# Fitting a minibinder to a DUF995 protein surface

How can a small helical protein cover a surface that is both greasy and charged? On this target, a DUF995 domain-containing protein from Alphaproteobacteria, the site mixed aromatic and sulfur-containing side chains with arginine and glutamate, spread mostly over strands and loops. Covering nonpolar groups releases water favorably, but burying polar ones is costly unless they find new partners.

Target sequence: MKIMALAALLCAAAPALADETLGEEGFRSIAEGYTLYFERDGQFYGAEQYLKGNRSRWMDGSGTCQEGRWFEMNGALCFTYEGNPAAQCWQVIRRDGEIFVRSERDPDGLGELHMSGRDARPLNCPGPRIGV

Starting binder, 81 residues: QPLSKESKKIFVQIMLVLGALKDKTEEEEELLDEVVESKKDEKKFKKVAKKVFKYIKEKIPNPSKSTKKLLKSLEKWLKEN

Computed backbone of the complex, before any changes:
């Protein structure tokens, strides 16, 4: 009689979906050529249009726009804006299929922004290409 | 061919100073394009950093405090590298 080997089927605990931090190329793939829309606590916070050359254009909740540039450094995405000597650096996090951004100034994530939308339309900012 | 730690520090300083310039000229925008494109190549970045140093010295007669700090950092770094 052959002894049946008891195969210990380890039920791997369902992997907890860990947050994934996007780097430069991961972020570029979702952002370049698009306008990304952000909310905080379910309310519109701002939108950022991404252009070639790491150029960006930020529109806040008041509709005021700023011209910017971004770069990756040490896993963070840092943004400079004209007239502002301080960079703003963010971790871009994929969580449960959604994108969030967390300021390095708020590592607890209480002010995390949620990317609530994305489209290929330019921002409606004051400038040479503003229609409507 | 990623940037060394020292070159990364210089890169960040350049981006902060040039990125914050108001109403950038076409030349300043092109210079920023070159800086961004050079990020992944140490040799290319050193060439672009020299170009930034020359630009600031020749074209910015009354630099801000942050621009003066960058100029000193660039001069020291270029002499050492």
């Amino acid at each position: 009689m052959k002894i049946m080997a008891l195969a210990a089927l380890l039920c791997a605990a369902a992997p907890a979906l860990a947050d994934e931090t996007l780097g430069e190329e991961g972020f570029r793939s979702i952002a370049e050529g698009y306008t990304l829309y952000f909310e905080r606590d379910g309310q519109f916070y701002g939108a950022e249009q991404y252009l070639k050359g790491n150029r960006s254009r930020w529109m806040d909740g008041s509709g005021t726009c700023q011209e910017g540039r971004w770069f990756e450094m040490n896993g963070a995405l840092c943004f400079t804006y004209e007239g502002n000597p301080a960079a703003q650096c963010w971790q871009v996090i994929r969580r449960d299929g959604e994108i969030f951004v967390r300021s390095e100034r708020d590592p607890d994530g209480l002010g995390e922004l949620h990317m609530s939308g994305r489209d290929a339309r330019p921002l409606n900012c004051p400038g040479p290409r503003i229609g409507v | 061919q990623p940037l060394s730690k020292e070159s990364k520090k210089i890169f960040v300083q350049i981006m902060l100073v040039l990125g914050a310039l108001k109403d950038k000229t076409e030349e300043e925008e092109e210079l920023l394009d070159e800086v961004v494109e050079s990020k992944k190549d140490e040799k290319k970045f050193k060439k672009v950093a020299k170009k930034v140093f020359k630009y600031i010295k020749e074209k910015i007669p009354n630099p801000s405090k942050s621009t003066k700090k960058l100029l000193k950092s660039l001069e020291k770094w270029l002499k050492e590298n």

All structures and outcomes here were computed, and none was confirmed by experiment. Each step made two substitutions in the current lead, initially the starting binder, and was judged against it.

## 1. Binder Met15 and Ala20

The model output for methionine 15 to tryptophan and alanine 20 to leucine was greatly impaired binding. In the first helix, Met15 had rested on target Phe71, while Ala20 had made a backbone hydrogen bond with target Gly83. The variant could not be placed reliably, perhaps because the larger side chains lacked room.

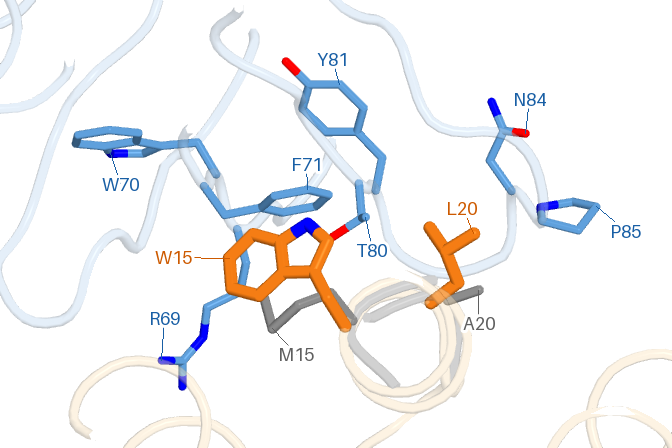
Tryptophan 15 and leucine 20 laid onto the earlier pose near target Phe71 and Asn84, with old side chains gray, new ones orange and target residues blue. In every panel, a dashed line is a polar contact in that particular model; the text follows the consensus of the predictions, so the two can differ.

## 2. Binder Lys24 and Leu32

Given lysine 24 to serine and leucine 32 to tyrosine, the model expected sharply diminished binding. Lys24, in a loop, had formed a salt bridge with target Glu82, and Leu32, in the second helix, had lain against target Arg69. No dependable pose emerged, so lost charge and added bulk both remained suspects.

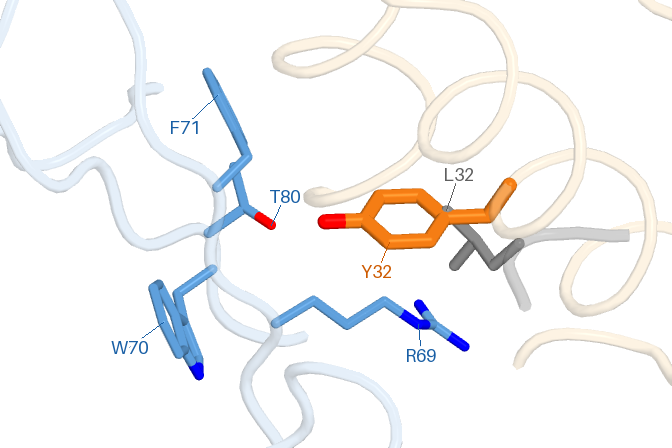
Leucine 32 to tyrosine, with target Arg69 and Phe71.

## 3. Binder Ala20 and Lys22

Alanine 20 to serine and lysine 22 to proline were annotated as affinity-enhancing in the prediction. Ser20 kept the bond to target Gly83 and added one to the backbone of target Asn84. Pro22 only grazed Gly83, where lysine had packed, but may have stiffened the binder's loop. Both entered the current lead.

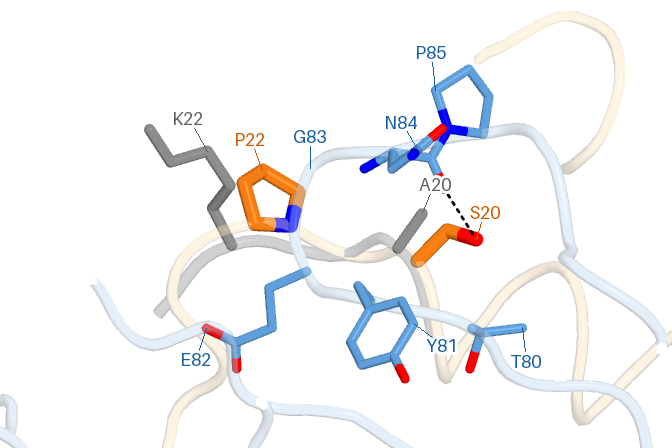
Alanine 20 to serine and lysine 22 to proline, with target Gly83 and Asn84.

## 4. Binder Gly19 and Leu21

For glycine 19 to asparagine and leucine 21 to alanine, the model returned much weaker binding. Asn19 hydrogen-bonded to target Arg69 and Thr80, where glycine had hardly made contact, and position 21 stayed peripheral. However, binder Val12 and Leu16 left target Phe71, so the polar gains may have come at the expense of nonpolar packing.

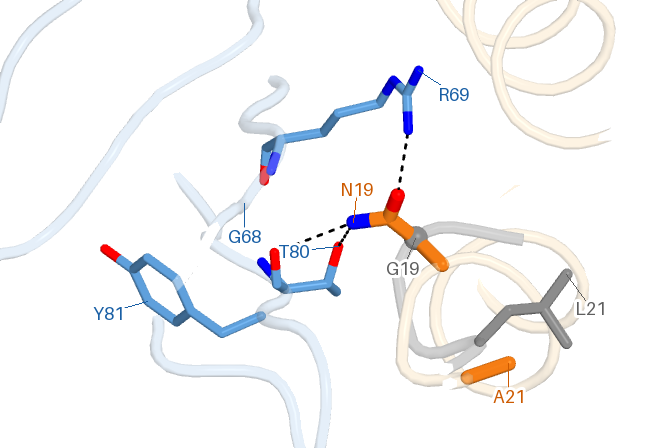
Glycine 19 to asparagine and leucine 21 to alanine, with target Arg69 and Thr80.

## 5. Binder Val12 and Ser20

With valine 12 to threonine and serine 20 to glycine, expected binding declined. Thr12 still touched target Phe71 and Met73, but brought a hydroxyl to that greasy patch. Gly20 lost the bond to target Asn84, and glycine also tends to destabilize helices. Either could have contributed.

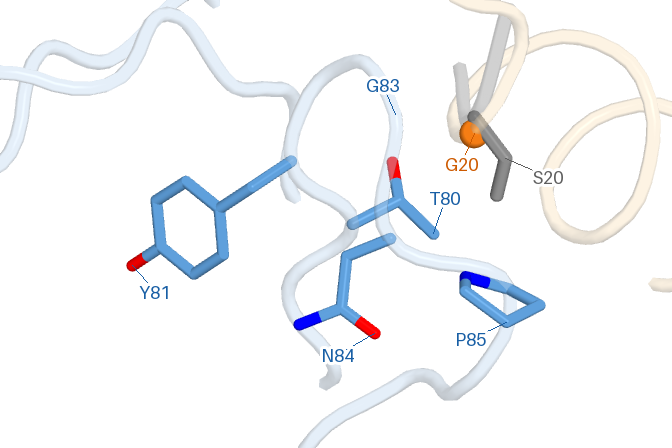
Serine 20 to glycine, with target Gly83 and Asn84.

## 6. Binder Leu32 and Asp33

Leucine 32 to lysine and aspartate 33 to glycine were predicted to be strongly affinity-reducing. Leu32 had packed against target Arg69, and Asp33 had formed a salt bridge with it. The model found no trustworthy pose, plausibly because an attractive charge had gone and a repulsive one had arrived.

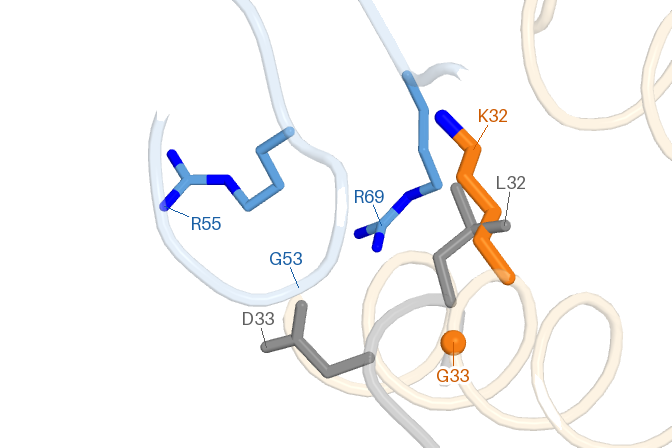
Leucine 32 to lysine and aspartate 33 to glycine, with target Arg55 and Arg69.

## 7. Binder Leu16 and Gly19

The output for leucine 16 to isoleucine and glycine 19 to isoleucine was impaired predicted binding. Position 16 moved from target Phe71 to Pro85 and Ala86, while Ile19 packed against target Arg69, Thr80 and their neighbors. The pose shifted, and binder Ser20 lost its backbone bond with target Gly83. The branched side chains may have fitted only by displacing the helix.

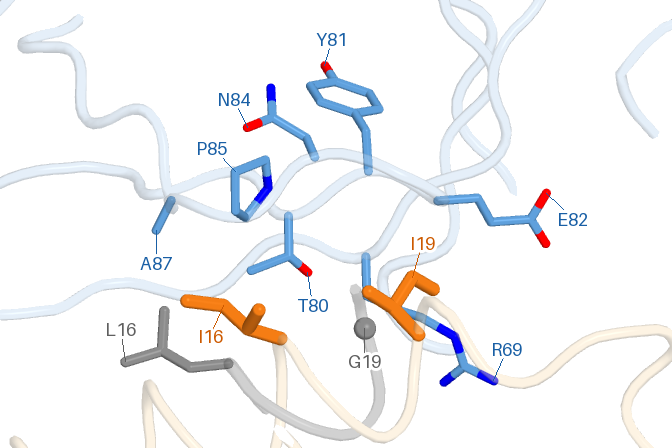
Leucine 16 and glycine 19 changed to isoleucine, with target Arg69, Thr80 and Pro85.

## 8. Binder Phe11 and Pro22

Given phenylalanine 11 to methionine and proline 22 to lysine, the model expected far poorer binding. Phe11 had only brushed target Phe71, and Pro22 had skimmed target Glu82 and Gly83. Such light contacts did not explain why the variant had no reliable pose.

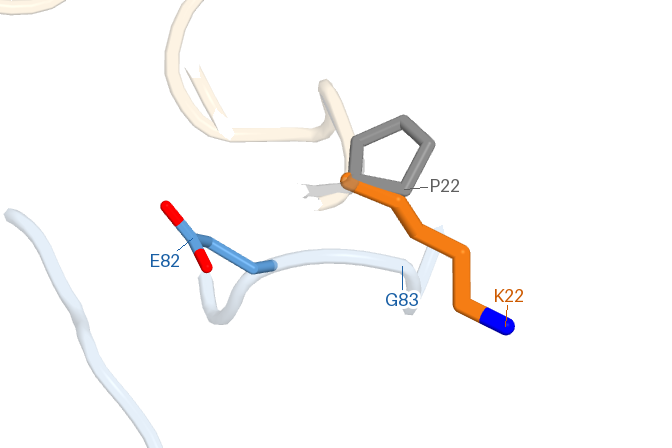
Proline 22 to lysine, laid onto the earlier pose beside target Glu82 and Gly83.

## 9. Binder Leu16 and Glu30

The predicted annotation for leucine 16 to alanine and glutamate 30 to lysine was affinity-enhancing. Ala16 gave up packing on target Phe71 and lay lightly by target Pro85 and Ala87, while binder Lys8 and Phe11 gained contact with target Met73. A smaller residue may have let the helix settle. Position 30 had no steady contact before or after, though its charge could have mattered. Both were carried forward.

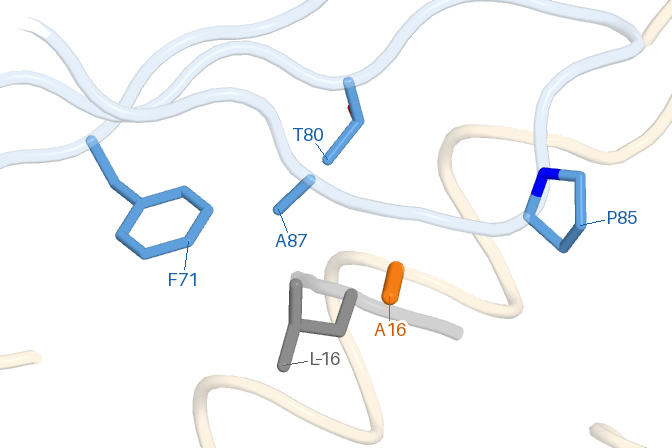
Leucine 16 to alanine, with target Phe71, Pro85 and Ala87.

## 10. Binder Val36 and Val48

Model output for valine 36 to leucine and valine 48 to asparagine showed essentially unaltered binding. Position 36 traded target Asn54 for Phe71, a natural partner for leucine, but binder Val12 lost target Met73. Position 48, in the third helix, stayed off the interface. The current lead was unchanged.

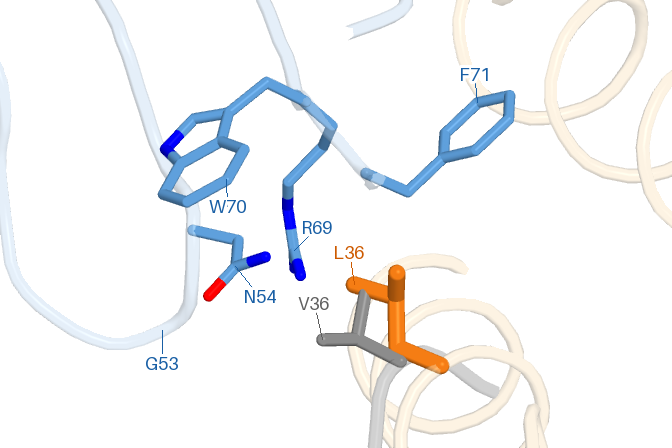
Valine 36 to leucine, with target Asn54 and Phe71.

## 11. Binder Gly19 and Val36

Given glycine 19 to glutamine and valine 36 to leucine, the model expected improved binding. Glycine had made a backbone bond with target Glu82. Gln19 instead hydrogen-bonded to target Arg69 and the Glu67 backbone, while packing along target Gly68, Thr80 and Tyr81. Leu36 again reached target Phe71.

Since Leu36 had brought no net gain in step 10, albeit with another partner, glutamine was the likelier contributor. Its flexible length may have reached polar partners more comfortably than asparagine could. Both joined the current lead.

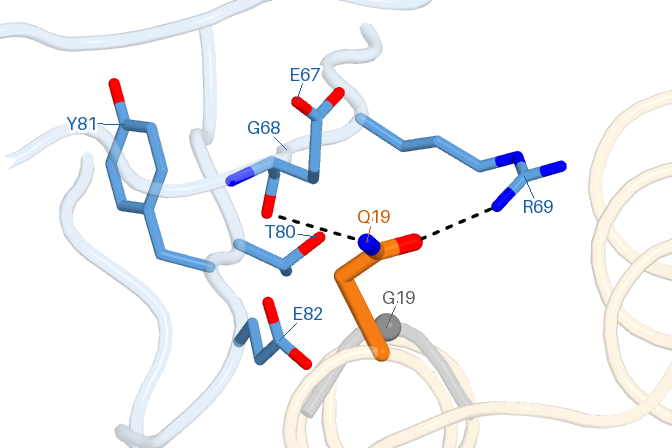
Glycine 19 to glutamine, with target Glu67, Arg69 and Tyr81.

## 12. Binder Leu21 and Ser66

Leucine 21 to asparagine and serine 66 to alanine came out as affinity-neutral in the model. Position 21 still just grazed target Glu82, and position 66, in the fourth helix, still rested on target Pro85. Neither contact seemed to need its original side chain, and neither substitution was kept.

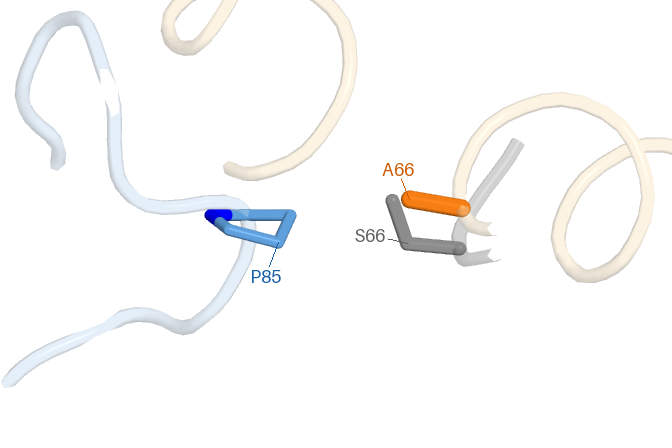
Serine 66 to alanine, with target Pro85.

## 13. Binder Glu29 and Lys39

For glutamate 29 to arginine and lysine 39 to aspartate, the model reported impaired binding. These reversals in the second helix removed salt bridges from Glu29 to target Arg69 and from Lys39 to target Glu24. Arg29 now sat near target Arg129 and Asp39 near target Glu24, suggesting repulsion at both positions.

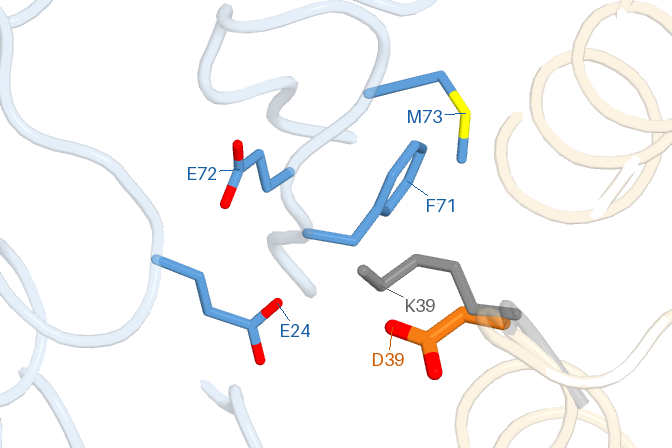
Lysine 39 to aspartate, with target Glu24, Phe71 and Met73.

## 14. Binder Ser20 and Lys39

With serine 20 to leucine and lysine 39 to tyrosine, expected binding fell steeply. Leu20 packed on the target loop but lost the backbone bond with Gly83, and binder Ala16 left target Ala86 and Ala87. Tyr39 kept lysine's packing but exchanged the salt bridge to target Glu24 for a hydrogen bond. Together with step 1, this hinted that leucine crowded position 20.

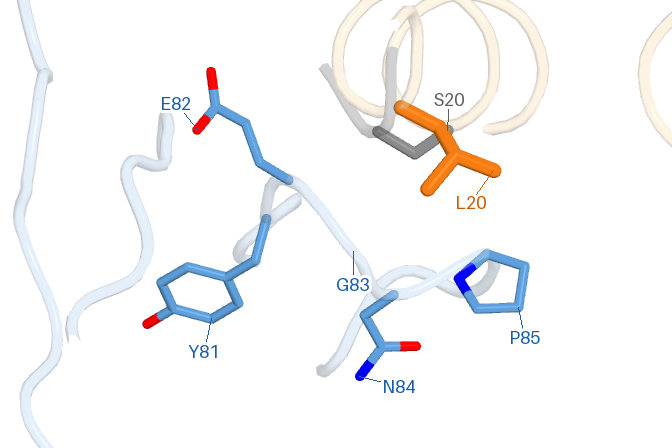
Serine 20 to leucine, with target Gly83, Asn84 and Pro85.

## 15. Binder Val17 and Leu36

Valine 17 to methionine and leucine 36 to serine were annotated as strongly affinity-reducing in the prediction. Position 17 remained marginal beside target Pro85. Ser36 lost leucine's hold on target Phe71, and binder Gln19 lost its bond to target Glu67. Removing nonpolar support may have unsettled the wider interface.

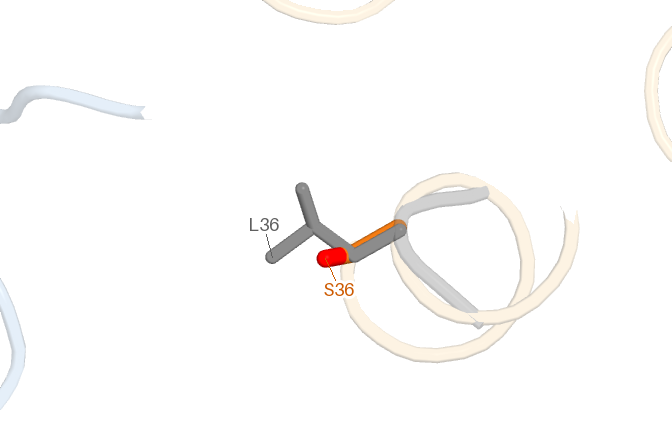
Leucine 36 to serine, with the old binder laid onto the new pose and no target residue near enough to draw.

## 16. Binder Gln19 and Leu32

The model output for glutamine 19 to tryptophan and leucine 32 to valine was severely impaired binding. Trp19 kept the bond to the target Glu67 backbone and reached target Arg55, but made no hydrogen bond to target Arg69. The shorter Val32 scarcely met Arg69, and binder Met15 left it too. Broader contact at position 19 apparently could not compensate.

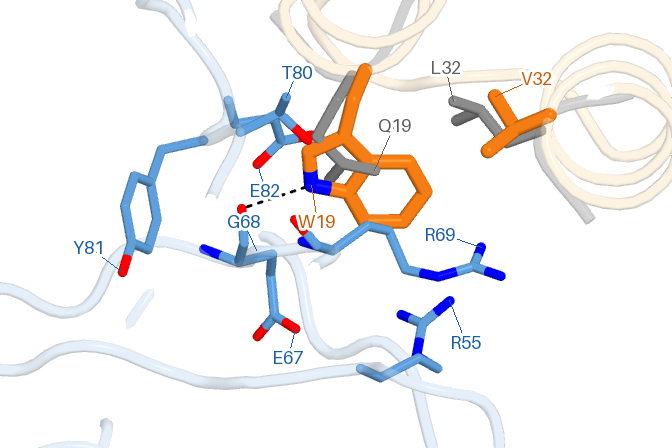
Glutamine 19 to tryptophan and leucine 32 to valine, with target Arg55, Glu67 and Arg69.

## 17. Binder Phe11 and Glu29

Given phenylalanine 11 to alanine and glutamate 29 to arginine, the model expected diminished binding. Ala11 lost the ring's packing on target Phe71 and Met73. Arg29 could not pair with target Arg69, which, as in step 13, also lost its bond to binder Gln19 and its contact with binder Leu32. The repetition suggested that Glu29 helped organize this cluster.

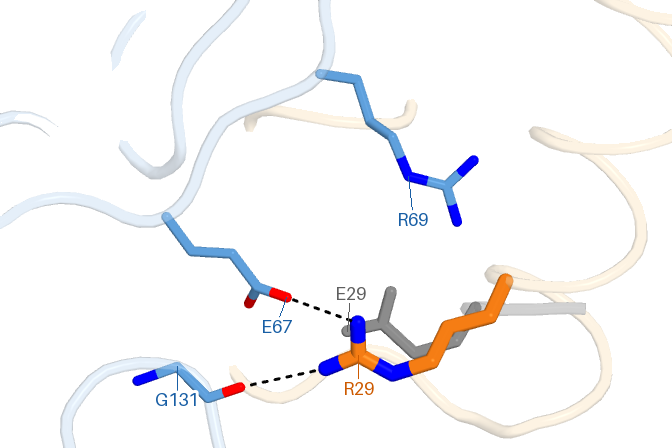
Glutamate 29 to arginine, with target Glu67 and Arg69.

## 18. Binder Phe11 and Leu36

Phenylalanine 11 to tyrosine and leucine 36 to glycine were predicted to be heavily affinity-reducing. Tyr11 preserved packing on target Phe71 and Met73, but Gly36 lost Phe71 and the pose moved. This echoed step 15, pointing toward the missing leucine without clearing the tyrosine.

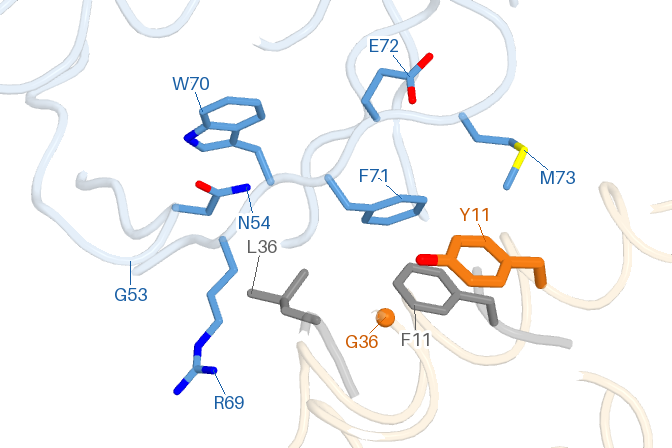
Phenylalanine 11 to tyrosine and leucine 36 to glycine, with target Phe71 and Met73.

## What the target asked of a binder

The best design came from step 11 and carried Ala16, Gln19, Ser20, Pro22, Lys30 and Leu36. It had a confidently modelled interface and was predicted to bind far better than the start.

Final sequence: QPLSKESKKIFVQIMAVLQSLPDKTEEEEKLLDEVLESKKDEKKFKKVAKKVFKYIKEKIPNPSKSTKKLLKSLEKWLKEN

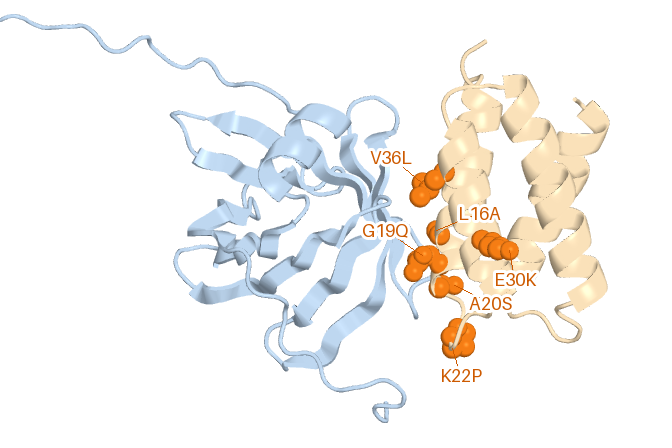
The final complex, with the target pale blue, the binder pale orange and side chains that differ from the start as orange spheres.

Because substitutions came in pairs, individual preferences remained inferences. The predictions favored nonpolar cover for target Phe71 and Met73, supplied by binder Phe11, Val12, Met15 and Leu36. Around target Arg69, they favored acidic residues at binder positions 29 and 33, leucine at 32 and a flexible hydrogen-bonding glutamine at 19. Binder Lys39 supplied a positive partner for target Glu24. Against the target stretch from Gly83 to Ala87, small residues fared best, with alanine at binder position 16 and serine at 20.

The predictions argued against bulk at binder position 20, asparagine, isoleucine or tryptophan at 19, serine or glycine at 36, and charge reversals facing target Arg69 or Glu24.